Student: The target is a CopY family transcriptional regulator from Candidatus Bathyarchaeota archaeon RBG_13_52_12: MMKNIEYDMSQIGLRAVVKEWQEKVLRVVWETGEGINSRMVYEKVNKLLGSESISRASVINFLEDMREMGVLRGEERTGKGGHHWVYFPALDEAGFKRFVAEKLISSLLKSFPEETRKAIRST

The starting binder is a nanobody: EVQLQASGGGLVQAGGSLRLSCAASRSLYSFLAAGWYRQAPGKQRELVASIDIIEDTNYPDSVKGRFAISRDNAENTVYLQMNSLKPEDTAVYYCNTEDFSRRNFWGQGTQVTVSS

How does it sit on the target?

Tutor: All three binding loops meet a mostly helical surface. Numbering runs sequentially along each chain, without an antibody scheme. In CDR1, Tyr29 reaches target Ser106, Leu109 and Lys110, while Leu32 rests on target Glu102. In CDR2, Ile53 and Ile54 cover target Leu109, and Asp56 pairs with target Arg121. CDR3, from Phe100 to Arg103, spans the helix around target Glu102 and the stretch from target Glu68 to Gly70. All structures and binding effects here are computed, with nothing measured.

Student: What does F100L do in the first round?

Tutor: Predicted binding is much weaker. Binder Phe100 lies against target Phe99, Glu102, Lys103 and Ser106, and with leucine no reliable pose emerges. A shorter, branched side chain probably cannot replace the ring's broad face. The starting design remains the current lead.

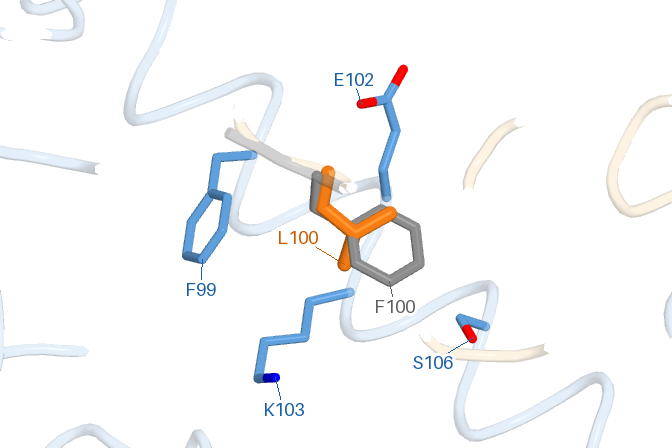
F100L is shown with the old side chain gray, the new one orange, and target Phe99, Glu102, Lys103 and Ser106 blue. Each close-up shows one of several predicted models, with close polar atoms joined by dashes; some don't hold up in repeat predictions, and the text doesn't count them.

Student: And L32V, in CDR1?

Tutor: It strengthens predicted binding and gives us a new current lead. Valine only grazes target Glu102, where leucine rests against it, and binder Ile54 loses contact with target Leu109. These contacts do not explain the gain.

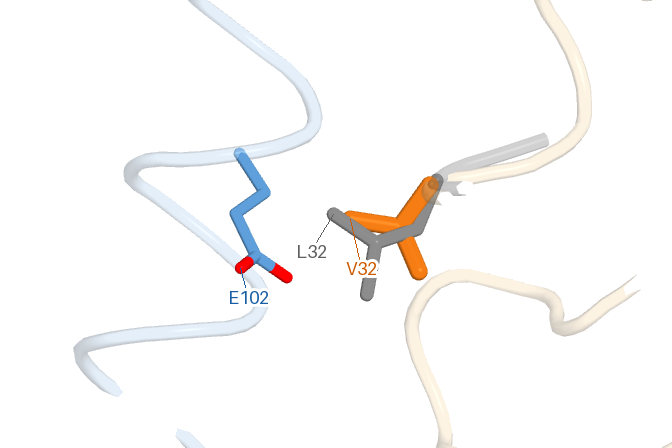
L32V is shown beside target Glu102.

Student: What about I53M, in CDR2?

Tutor: Predicted binding is stronger again, so this substitution is kept too. Methionine retains target Ser106 and Leu109 and adds Glu102 and Ile105, suggesting that a longer, flexible chain fits along the helix better. Binder Ile54 also regains target Leu109 and picks up Arg117.

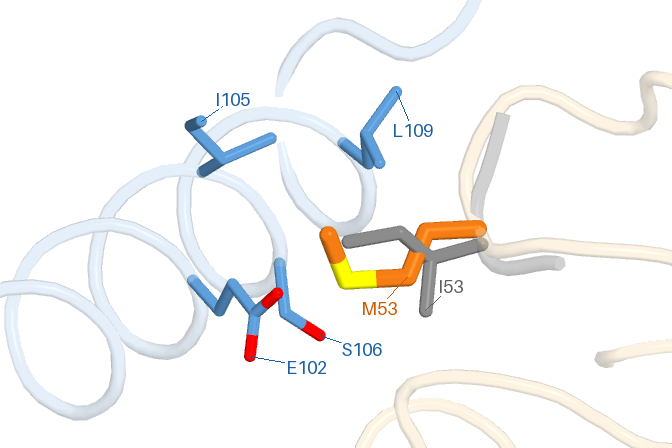
I53M is shown with target Glu102, Ile105, Ser106 and Leu109.

Student: How does R102F fare in CDR3?

Tutor: It makes predicted binding far weaker. Binder Arg102 forms a salt bridge with target Glu102 and leans on target Arg98 despite their like charges. The variant has no dependable pose, so the bridge may matter more than the repulsion.

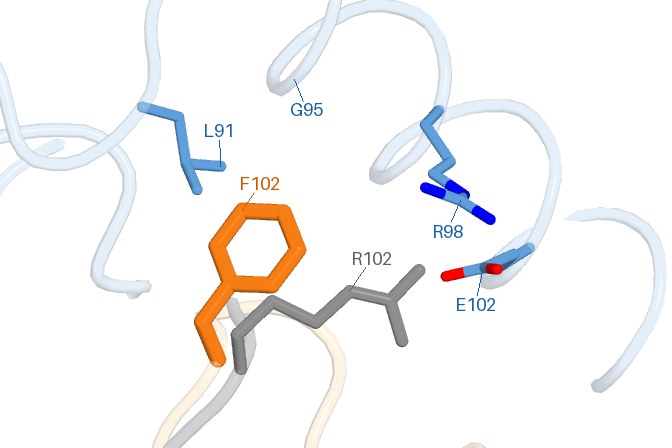
R102F is overlaid on the earlier pose near target Leu91, Arg98 and Glu102.

Student: What happens with F100M?

Tutor: Predicted binding is about the same, and the current lead keeps Phe100. Methionine holds target Phe99, Glu102 and Lys103, losing only Ser106. An aromatic ring thus seems optional, and methionine may have a reach and flexibility that leucine lacks.

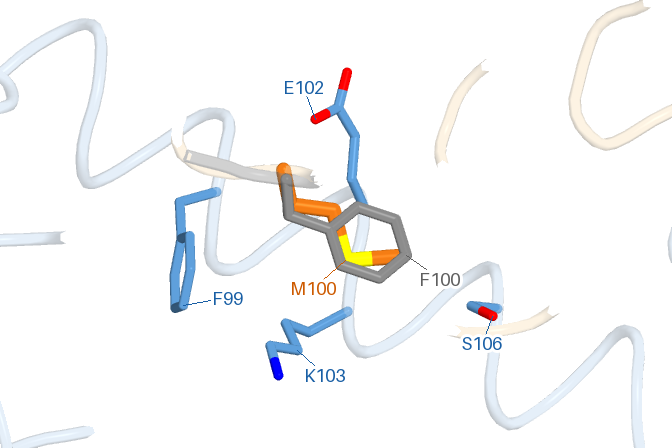
F100M is shown against target Phe99, Glu102, Lys103 and Ser106.

Student: And D56Q, in CDR2?

Tutor: Binding is predicted to weaken. Neutral glutamine gives up the salt bridge to target Arg121 and finds no lasting partner. The backbone hydrogen bond from binder Ile54 to that arginine also goes, so the charge pair may steady the loop.

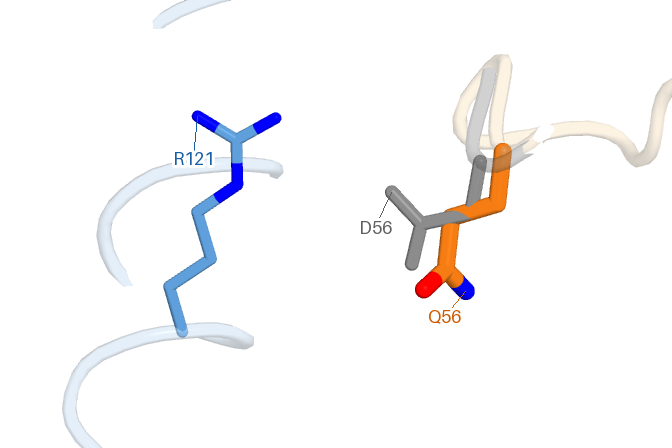
D56Q is shown near target Arg121.

Student: What does Y29M do in CDR1?

Tutor: It weakens predicted binding. Methionine keeps the backbone hydrogen bond to target Ser106 and the packing against Leu109 and Lys110, so the contacts leave the loss unexplained.

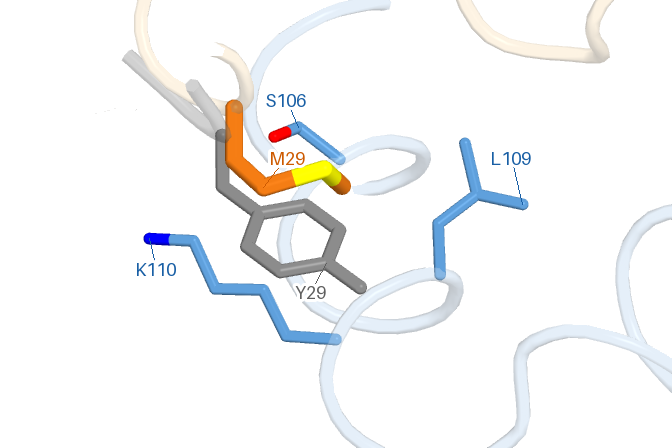
Y29M is shown with target Ser106, Leu109 and Lys110.

Student: And Y29L at the same position?

Tutor: Predicted binding is much weaker than the current lead's. The backbone bond and the contact with target Lys110 survive, but leucine misses target Leu109. Tyrosine's reach to that hydrophobic residue probably helps.

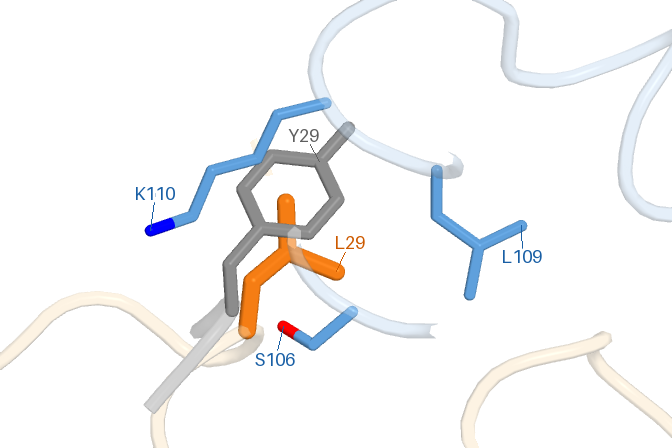
Y29L is shown with target Ser106, Leu109 and Lys110.

Student: How does the combination D56F/R102D/R103K do?

Tutor: Much weaker binding is predicted, with no trustworthy pose. The substitutions remove the binder's salt-bridge partners for target Arg121 and Glu102, and could put an acid beside the latter. Binder Arg103 only brushes target Glu68 through Gly70 in the current lead. This round cannot separate the three effects.

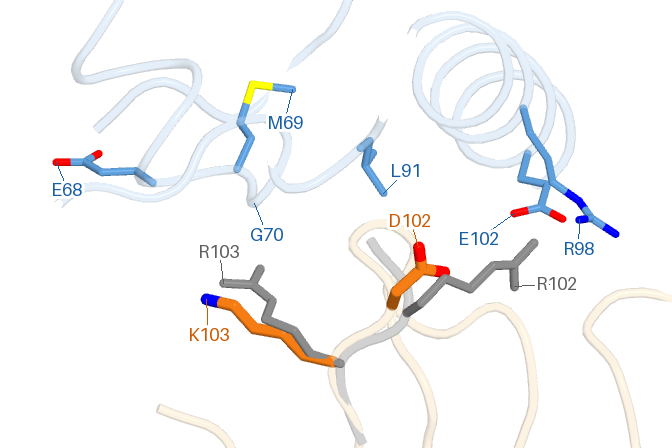
R102D/R103K is overlaid on the earlier pose near target Glu68, Met69, Arg98 and Glu102.

Student: What about D56P alone?

Tutor: Predicted binding falls sharply, and the binder cannot be placed with confidence. Like glutamine, proline has no charge to offer target Arg121. It also restricts the backbone, which may explain the larger loss.

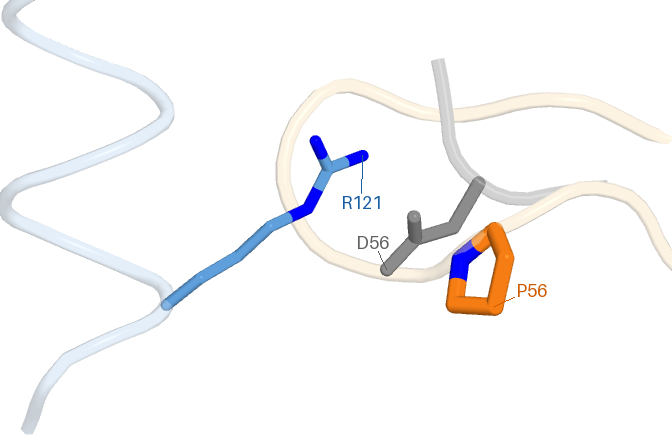
D56P is overlaid on the earlier pose beside target Arg121.

Student: And R102T?

Tutor: Again predicted binding is far weaker, with an uncertain pose. Threonine is polar but short and neutral, so polarity alone apparently cannot replace arginine's pairing with target Glu102 and its packing against target Arg98.

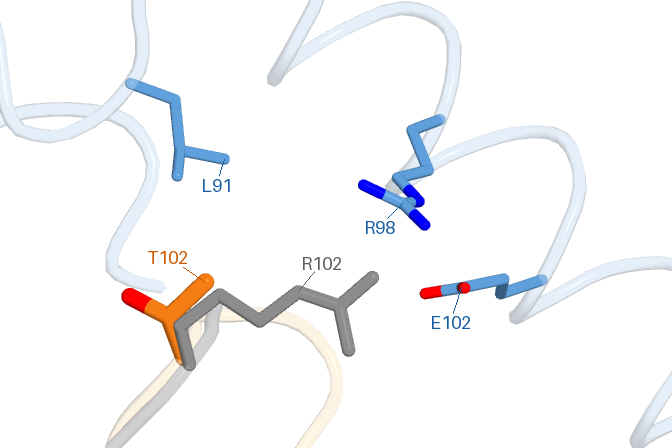
R102T is overlaid on the earlier pose near target Leu91, Arg98 and Glu102.

Student: What comes of Y29R/S101T/R103L?

Tutor: This round greatly weakens predicted binding and yields no reliable pose. Binder Arg29 might repel target Lys110, threonine might crowd the spot where serine meets target Gly70 and Phe99, and leucine offers no side-chain hydrogen bonds near target Glu68. Any of these could contribute.

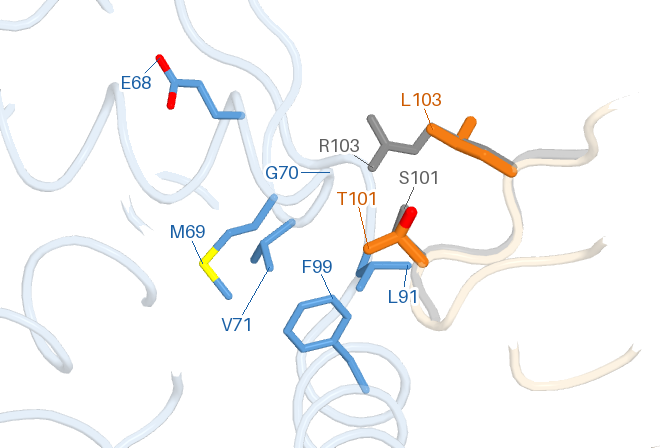
S101T/R103L is overlaid on the earlier pose near target Glu68, Met69, Gly70 and Phe99.

Student: What comes of I54L/E98R/S101A?

Tutor: Predicted binding is stronger, and all three join L32V/I53M in the current lead. In CDR2, Leu54 keeps target Leu109 and Ile120 but loses Arg117 and the backbone bond to Arg121. In CDR3, position 98 has no stable target contact before or after, and Ala101 sits against target Gly70 and Phe99 as serine does. Binder Arg103 gains a hydrogen bond to the backbone of target Met69. That may help, but no single substitution can take the credit.

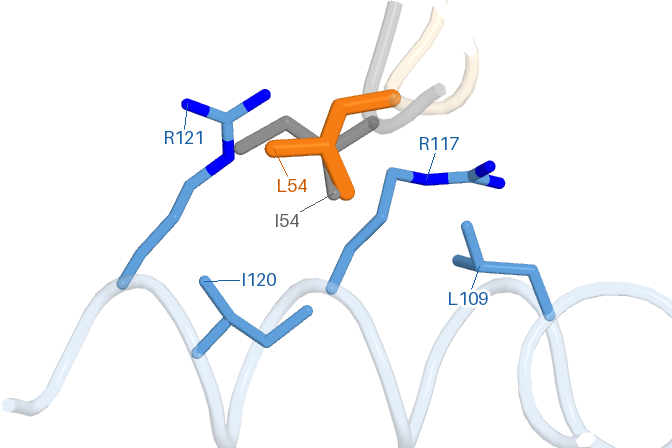
I54L is shown with target Leu109, Arg117, Ile120 and Arg121.

Student: How does R103W compare?

Tutor: Its predicted binding is weaker. Binder Arg103 now hydrogen-bonds to the backbones of target Glu68 and Met69, whereas tryptophan makes no persistent contact. Arginine's several donors probably suit those backbone carbonyls better than a bulky ring does.

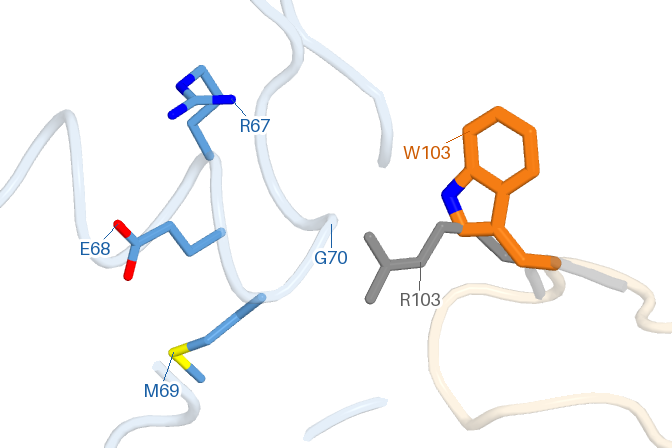
R103W is shown near target Arg67, Glu68, Met69 and Gly70.

Student: And N58K, in CDR2?

Tutor: Predicted binding is essentially unchanged. Neither side chain engages the target steadily, which may be why the added charge matters little. Asn58 stays.

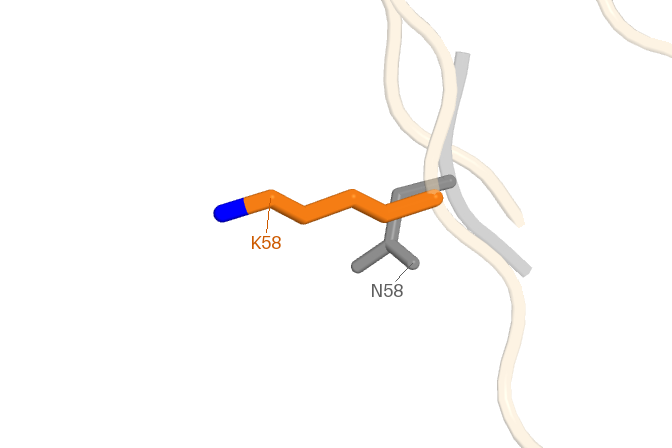
N58K is shown with no target residue close enough to draw.

Student: What does Y29H/L54F/R102S do?

Tutor: It leaves predicted binding much weaker. Binder Phe54 adds target Ile105 to Leu109 and Ile120, but binder His29 loses target Leu109, and binder Ser102 loses both target Glu102 and Arg98. The losses echo earlier rounds and plausibly dominate, though the effect of L54F alone is unknown.

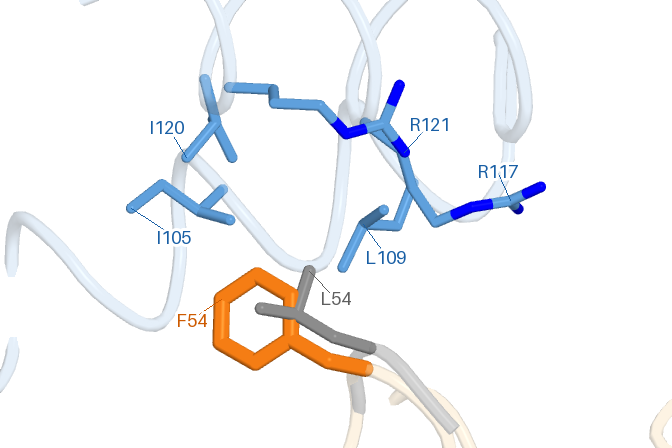
L54F is shown with target Ile105, Leu109, Arg117, Ile120 and Arg121.

Student: Which design is best overall?

Tutor: The one carrying L32V/I53M/I54L/E98R/S101A. It has a confidently modelled interface and much stronger predicted binding than the start: EVQLQASGGGLVQAGGSLRLSCAASRSLYSFVAAGWYRQAPGKQRELVASIDMLEDTNYPDSVKGRFAISRDNAENTVYLQMNSLKPEDTAVYYCNTRDFARRNFWGQGTQVTVSS

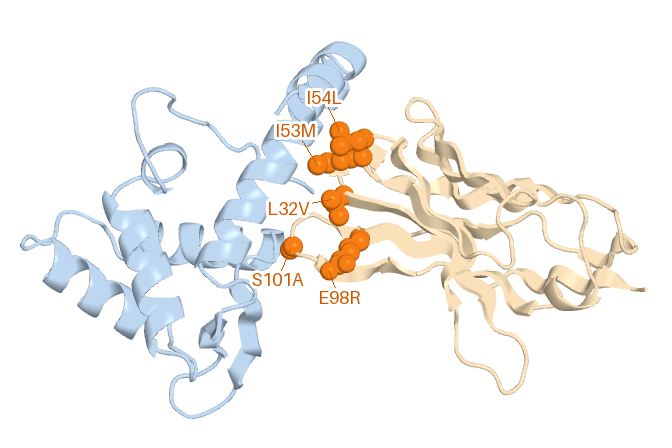
The final complex is shown with the target pale blue, the binder pale orange, and side chains that differ from the start as orange spheres.

Student: So what does this target want from a binder?

Tutor: The predictions favor hydrophobic cover around target Leu109, from tyrosine at binder position 29, methionine at 53 and an aliphatic residue at 54. Against target Phe99 they favor phenylalanine or methionine at 100 and a small residue at 101. Valine is preferred to leucine at 32, for unclear reasons.

They also favor three polar anchors on the binder: Asp56 for target Arg121, Arg102 for target Glu102, and Arg103 for the backbone of target Glu68 and Met69. They argue against giving up those charged side chains, shrinking Tyr29, or placing leucine at 100 or proline at 56.